Mutating a minibinder against a bacterial DUF4287 domain-containing protein

The binder covered a largely helical surface of a bacterial DUF4287 domain-containing protein, where exposed methionine, tyrosine and histidine side chains lay among small residues, an asparagine and several lysines.

Target sequence: MSPHGIVAPPPPPDRQKAKGPASYFPSIETTYGQPVQHWIDLADARLDAEPHMQVVAWLKAEHGLGHGHANAVVAFVKAARSA

Starting 93-residue binder: SKEEIKKKLFKLLDKIFDVFKKSKNKEEFLKRGRKLVLESYKEIFPEGPNPEVLESLLEALDWIAKDMDKYGKDEERAKNVIEIEKIALDDIN

The two are predicted to dock like this:
């Protein structure tokens, strides 16, 4: 459960590309077999205690995410918190 | 200062995107990009290492290179990596 209520964005309409961190969310779901909301919740919880780069490292080490996927999830959460 | 360092890092990230645009393939991009990152890193942090920042910059190059293998040379994808990296580096201490 995301402590800040950060919610995965809906998929973009046909004929539009997602921009920024969300552009990686379809491949995240395909690669790891979990909804992207799962990763958002984990990242949001860890960001209360650790900076961006440490949360990325934790997702890679403890959950097996690739660097780009982990970075995109954490960046999305940080951007959504600032919105 | 932290603000000066951040400005230099964001400028470096823009230069990485320029290197991407000028490079014909993954191998050229990685060679030119890594040289640029290592040289710029020494200028930005002359008094000591910041290994987390250096690793993050090098990982961004590897990420762009992996996308080039999978999707070809796509400026929009490379730009997404650069924007994400700016978010990552915005909260350095």
């Amino acid at each position: 459960m995301s402590p800040h209520g950060i919610v995965a964005p809906p998929p973009p309409p046909d004929r539009q590309k997602a921009k920024g961190p969300a552009s990686y969310f379809p491949s995240i779901e395909t690669t790891y077999g979990q909804p992207v909301q799962h990763w958002i919740d984990l990242a949001d919880a860890r960001l209360d205690a650790e900076p961006h780069m440490q949360v990325v490292a934790w997702l890679k080490a403890e959950h097996g995410l690739g660097h780009g996927h982990a970075n995109a999830v954490v960046a999305f959460v940080k951007a959504a918190r600032s919105a | 200062s932290k603000e000066e360092i951040k400005k230099k890092l964001f400028k470096l990230l823009d230069k990485i995107f320029d290197v991407f645009k000028k490079s014909k393939n993954k191998e050229e991009f990685l060679k030119r990009g890594r040289k640029l990152v290592l040289e710029s890193y020494k200028e930005i942090f002359p008094e000591g290492p910041n290994p987390e920042v250096l690793e993050s910059l090098l990982e961004a190059l590897d990420w762009i290179a992996k996308d080039m293998d999978k999707y070809g040379k796509d400026e929009e994808r490379a730009k997404n990596v650069i924007e994400i990296e700016k978010i990552a580096l915005d909260d350095i201490n």

All structures and effects on binding were computed by a predictive model rather than measured.

Initially, the binder's third helix set Glu59 against target Lys60 and His67, and Trp63 and Asp67 against target Tyr24. Its fourth helix contributed Asn80, Ile84, Glu85, Ile87 and Ala88, and its loop residue Asp91 formed a salt bridge with target Lys78.

1. S56F raised predicted affinity and became the current lead. On the binder's third helix, Ser56 had only grazed target Met53, whereas phenylalanine packed against Met53, Val56 and His67. The ring probably buried nonpolar surface that serine was too small to cover.

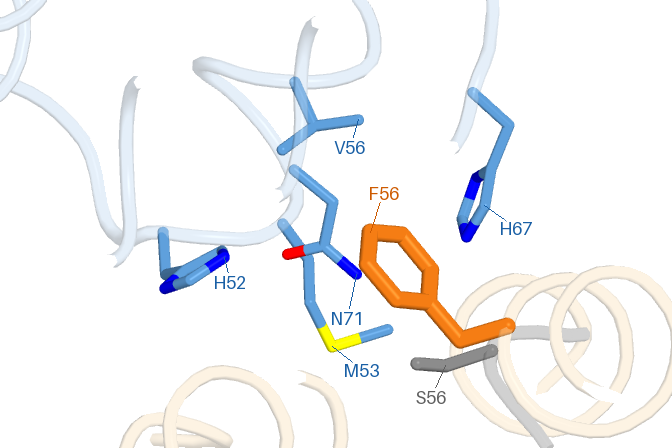
S56F beside target Met53, Val56 and His67, with the old side chain gray, the new one orange and target residues blue. Dashes in these pictures mark polar contacts in a single prediction; the text goes by what most predictions agree on, which may be fewer bonds.

2. I92V was predicted to be tolerated, without gain, and was not kept. Either side chain at this binder loop position merely brushed target Met53, so the lost carbon probably contributed little.

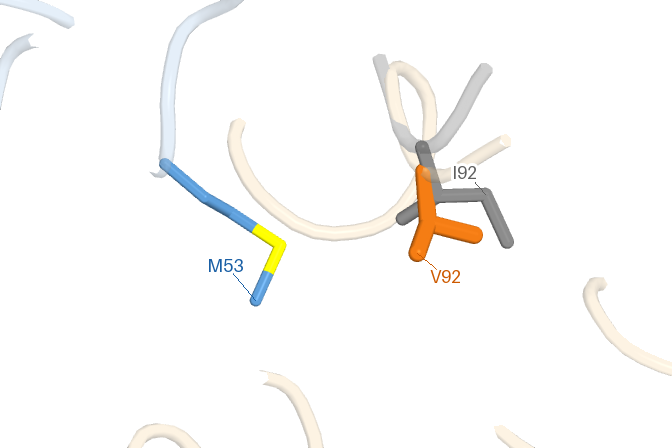
I92V beside target Met53.

3. I84H+A88Q gave a much poorer predicted binder. On the fourth helix, Ile84 had rested on target Pro21, Tyr24 and Asn71, but histidine only skimmed Ala75. Binder Gln88 still met target His52 and added a hydrogen bond to Asn71. Lost nonpolar packing or crowding by glutamine could have been responsible.

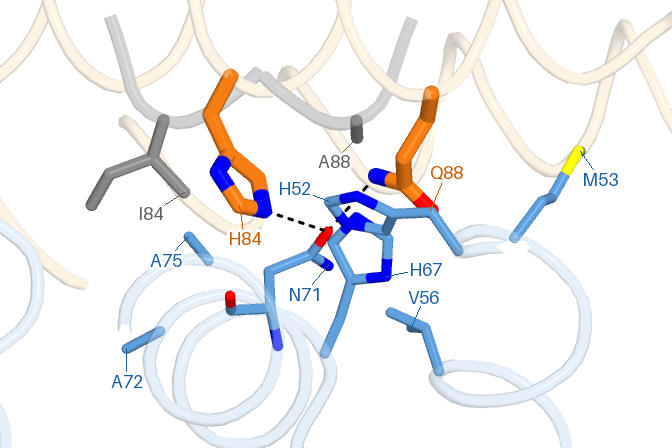
I84H+A88Q near target His52, Asn71 and Ala75.

4. E85N was favored by the calculation and joined S56F in the current lead. Glutamate on the fourth helix had hydrogen-bonded to target His67 and Asn71; asparagine kept only the Asn71 bond. The shorter, neutral side chain may have let its neighbors settle, since binder Glu55, Phe56 and Ile84 gained contacts with target His67, Asn71 and Ala72, respectively.

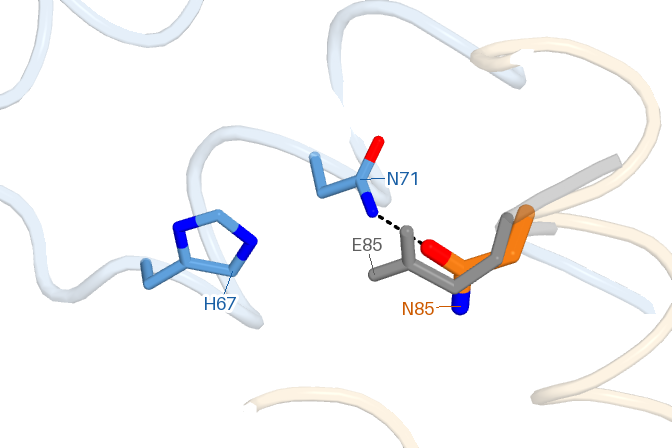
E85N with target His67 and Asn71.

5. With E52K+F56A, predicted affinity fell sharply. Binder Glu52, on the third helix, had touched target Met53 and hydrogen-bonded to Gln54, while binder Phe56 had covered target Met53, Val56, His67 and Asn71. Both replacements scarcely reached Met53, and this variant alone could not apportion the damage.

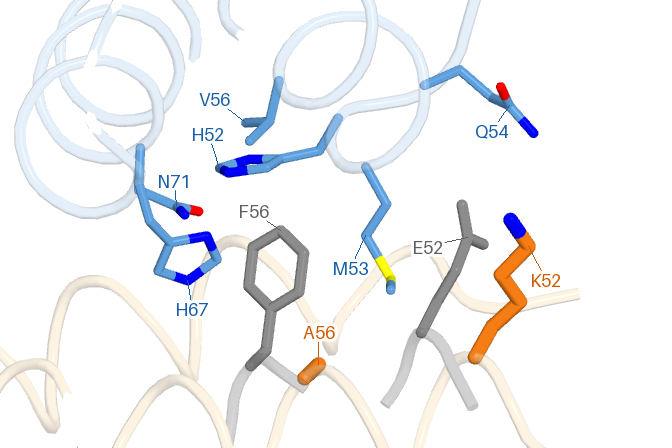
E52K+F56A near target Met53, Gln54, Val56 and His67.

6. F56W was expected to hurt binding. Tryptophan retained phenylalanine's partners and added target His52, but binder Glu55 lost target Lys60 and His67, and binder Asn85 lost its bond to target Asn71. The larger ring may have covered the patch while displacing nearby polar groups.

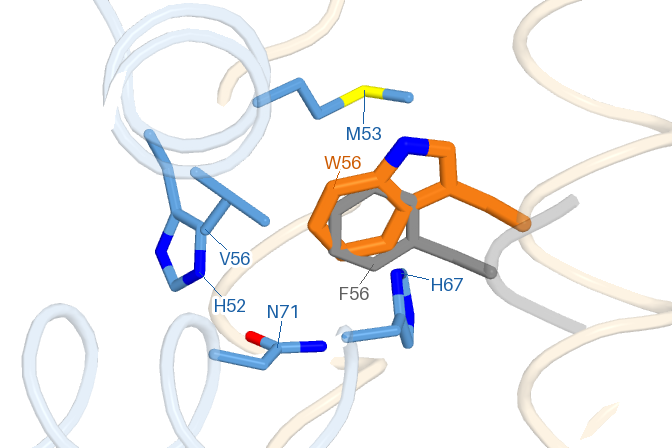
F56W among target His52, Met53, Val56, His67 and Asn71.

7. D91I was predicted to be severely damaging. Binder Asp91 had lain against target Pro51, His52 and Lys78, hydrogen-bonding to the His52 backbone and pairing with the lysine's charge. Isoleucine, which can do neither, made only glancing contact with Lys78, suggesting that the carboxylate anchored this loop.

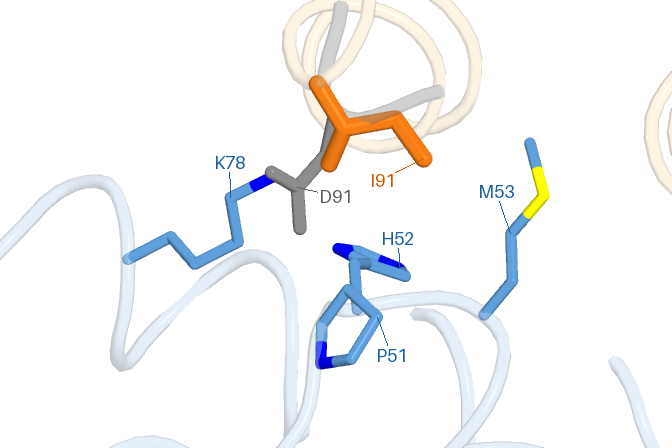
D91I near target Pro51, His52 and Lys78.

8. The calculation strongly disfavored F56L. Leucine held on to target Met53 but lost Val56, His67 and Asn71. Hydrophobicity alone was apparently insufficient without the reach and flat face of a ring.

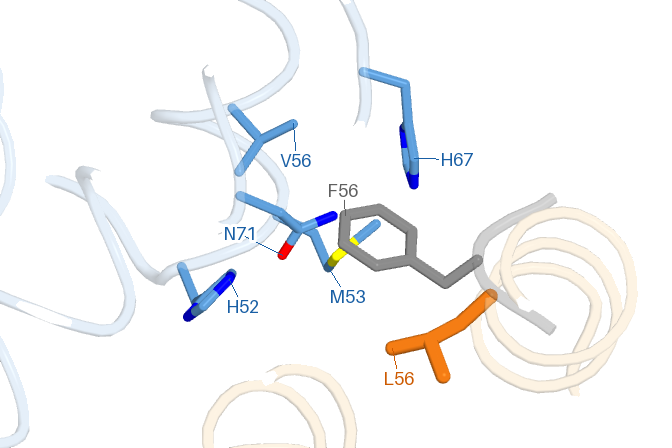
F56L with target Met53, Val56, His67 and Asn71.

9. W63Y left predicted affinity about level, and the current lead kept tryptophan. Both rings packed from the third helix against target Tyr24 and Gly68, so the smaller aromatic seemed sufficient here.

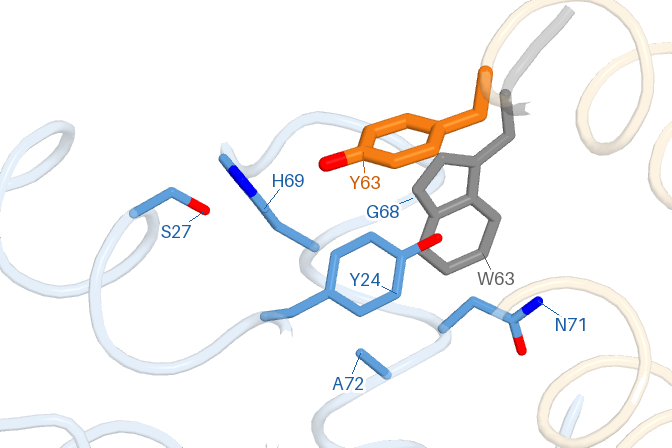
W63Y beside target Tyr24 and Gly68.

10. F56V made a far poorer predicted binder. Of phenylalanine's target partners, valine retained only Met53, probably being too short to span the patch. A new hydrogen bond from binder Glu59 to target His67 did not compensate.

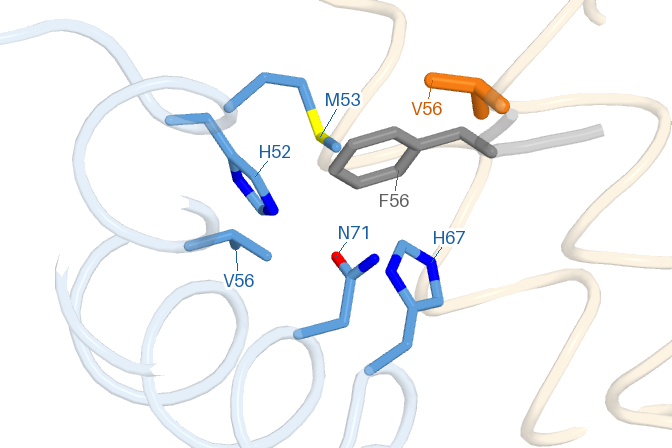
F56V near target Met53, Val56, His67 and Asn71.

11. Predicted affinity dropped steeply with D91Y. Tyrosine found no stable contact, giving up aspartate's bonds to target Lys78 and the His52 backbone. As with isoleucine, bulk appeared to be no substitute for a small, charged hydrogen-bond acceptor.

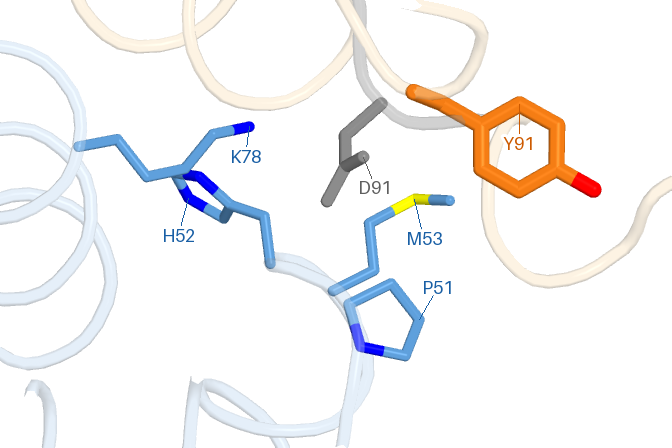
D91Y with target Pro51, His52 and Lys78.

12. F56A alone was expected to hurt greatly. Alanine touched only target Met53, leaving Val56, His67 and Asn71 without the ring. Removing phenylalanine was therefore enough to produce a large loss like that of variant 5, even without E52K.

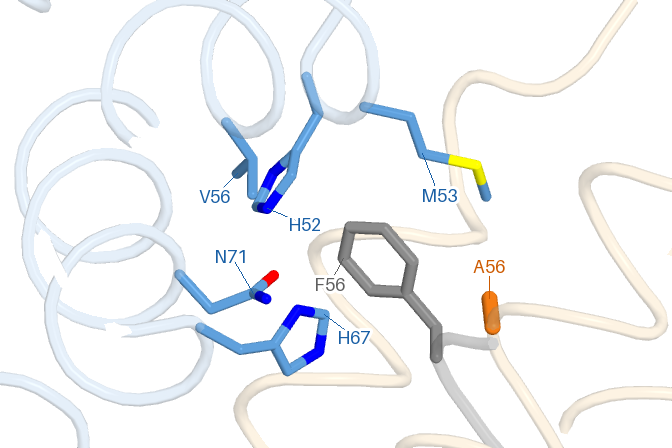
F56A beside target Met53, Val56, His67 and Asn71.

13. F56Y+A88L was heavily disfavored by the calculation. Tyrosine kept target Met53 and hydrogen-bonded to Asn71 but lost Val56 and His67. Binder Leu88 extended beyond alanine's partner, target His52, to Asn71, Val74 and Ala75. Either the hydroxyl or leucine's bulk may have disturbed the fit, despite the added contacts.

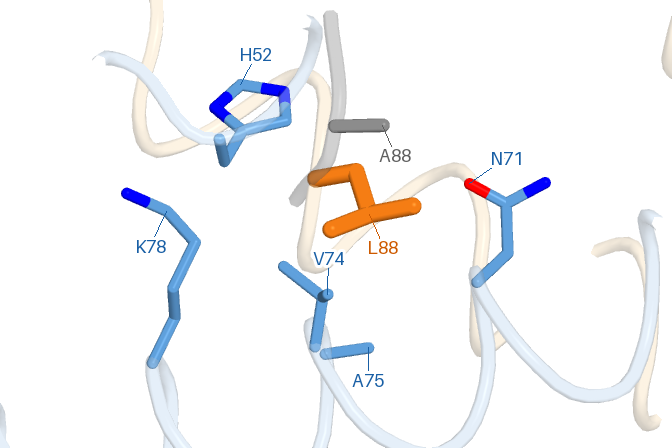
A88L among target His52, Asn71, Val74 and Ala75.

14. F56S+I84L was predicted to be very damaging. Serine only brushed target Met53 and His67, while leucine kept isoleucine's contacts with target Pro21, Tyr24 and Ala72 but lost Asn71 and Ala75. The missing ring could plausibly explain the result, leaving leucine's own effect unknown.

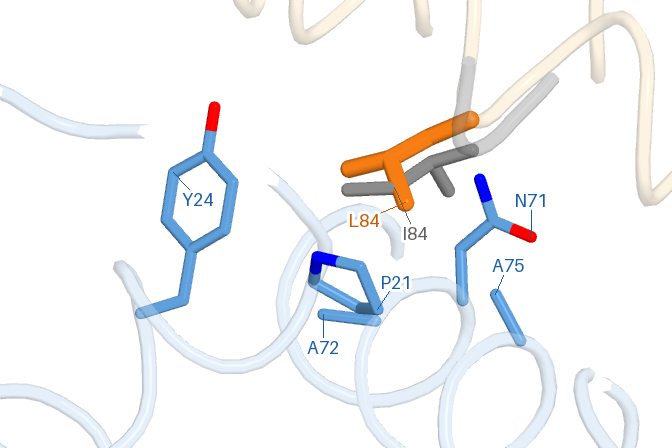
I84L near target Pro21, Tyr24, Asn71, Ala72 and Ala75.

15. D67L+L89I made little predicted difference and was not carried forward. Binder position 67 lost its hydrogen bond to target Tyr24, and position 89, on the fourth helix, drew back from target Met53. Those contacts may have been minor, or offset as binder Val53 gained packing against Met53.

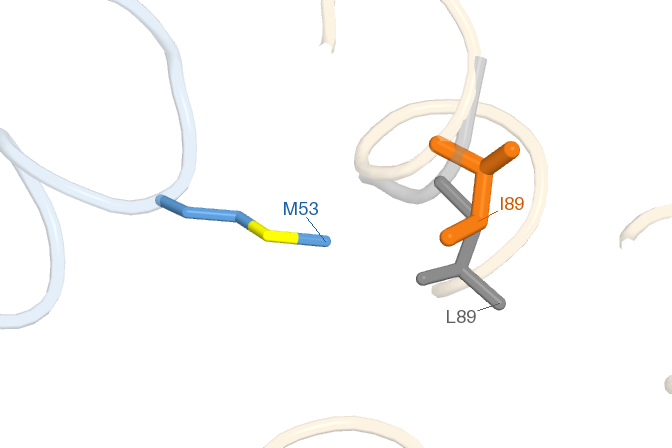
L89I beside target Met53.

16. D67I was tolerated in the calculation, leaving the current lead unchanged. Isoleucine hardly touched target Tyr24 and could not replace aspartate's hydrogen bond, which again suggested that this bond was dispensable.

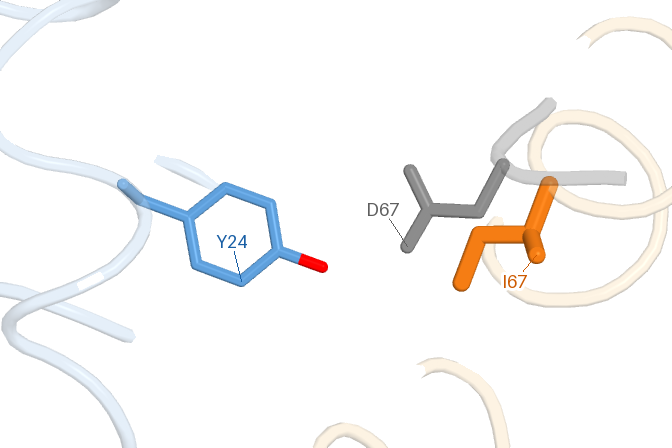
D67I beside target Tyr24.

17. E59L was expected neither to help nor to hurt, and was not kept. Leucine lay against target His67 as glutamate had, so this contact probably relied more on side-chain carbons than on charge. Binder Glu55 lost target Lys60 and His67 here too, making those losses an unlikely sole cause of the earlier declines.

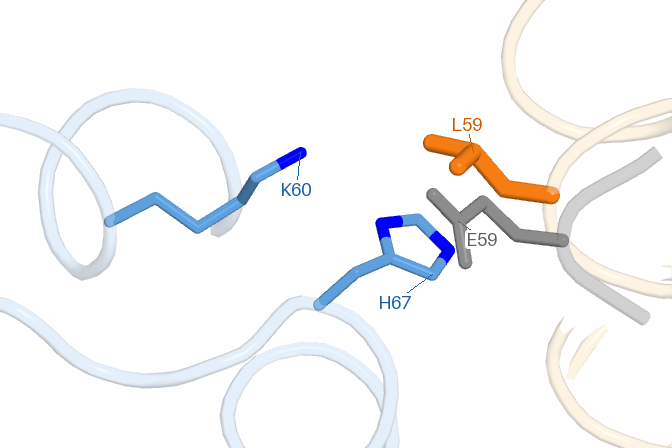
E59L with target Lys60 and His67.

18. F56S+E59H lowered predicted affinity substantially. Histidine preserved glutamate's contact with target His67, but serine reduced phenylalanine's broad packing to a faint touch on target Met53. Earlier variants pointed to the lost ring, although E59H was not tested alone.

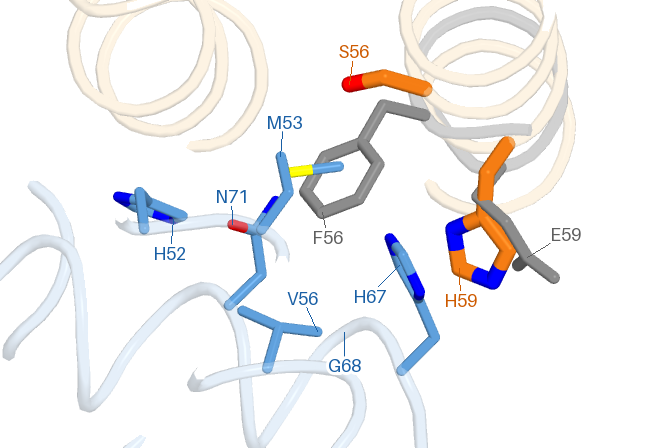
F56S+E59H near target Met53, Val56, His67 and Asn71.

19. E52K+D67E was predicted to be advantageous and became the current lead. Binder Lys52 gave up the hydrogen bond to target Gln54 and most contact with Met53. Binder Glu67, one carbon longer than aspartate, kept the bond to target Tyr24 and also packed against it. Binder Glu59 replaced Glu55 as the salt-bridge partner of target Lys60. Better reach or rearranged charges may have helped, but neither mutation could be credited alone.

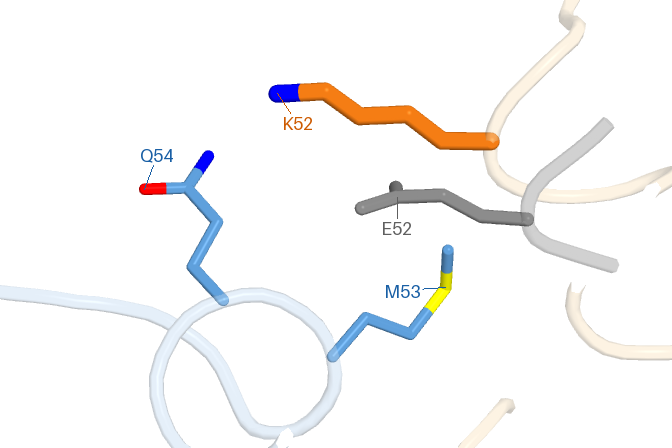
E52K beside target Met53 and Gln54.

The best design overall carried E52K+S56F+D67E+E85N. It was a far better predicted binder than the starting design, and its interface was modelled with confidence.

Final sequence: SKEEIKKKLFKLLDKIFDVFKKSKNKEEFLKRGRKLVLESYKEIFPEGPNPKVLEFLLEALDWIAKEMDKYGKDEERAKNVIEINKIALDDIN

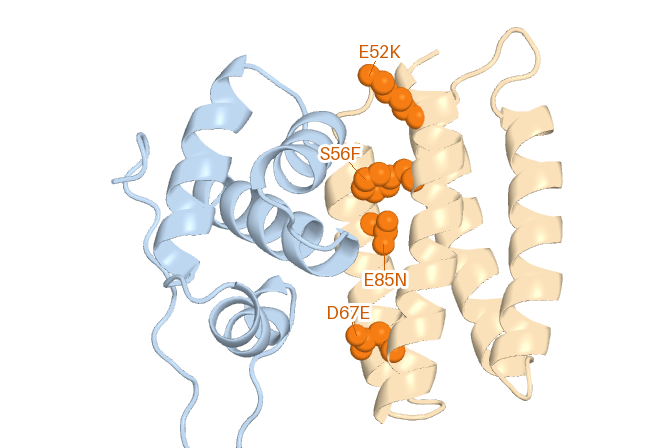
The final complex, with the target pale blue, the binder pale orange and the mutated side chains as orange spheres.

The predictions most clearly favored two binder anchors: phenylalanine at 56, spanning target Met53, Val56, His67 and Asn71, and aspartate at 91, engaging target Lys78 and the His52 backbone. They argued against small or aliphatic residues at 56, less strongly against tryptophan there, and against bulky uncharged residues at 91.

Between these anchors, the calculation preferred asparagine to glutamate at binder position 85, although its bond to target Asn71 was not among the final contacts. It accepted tryptophan or tyrosine at 63 and leucine at 59, and favored Lys52 and Glu67 as a pair. Binder Ile84 and the small Ala88 remained the safer choices, since every variant that altered them fared much worse, though always with a second mutation present.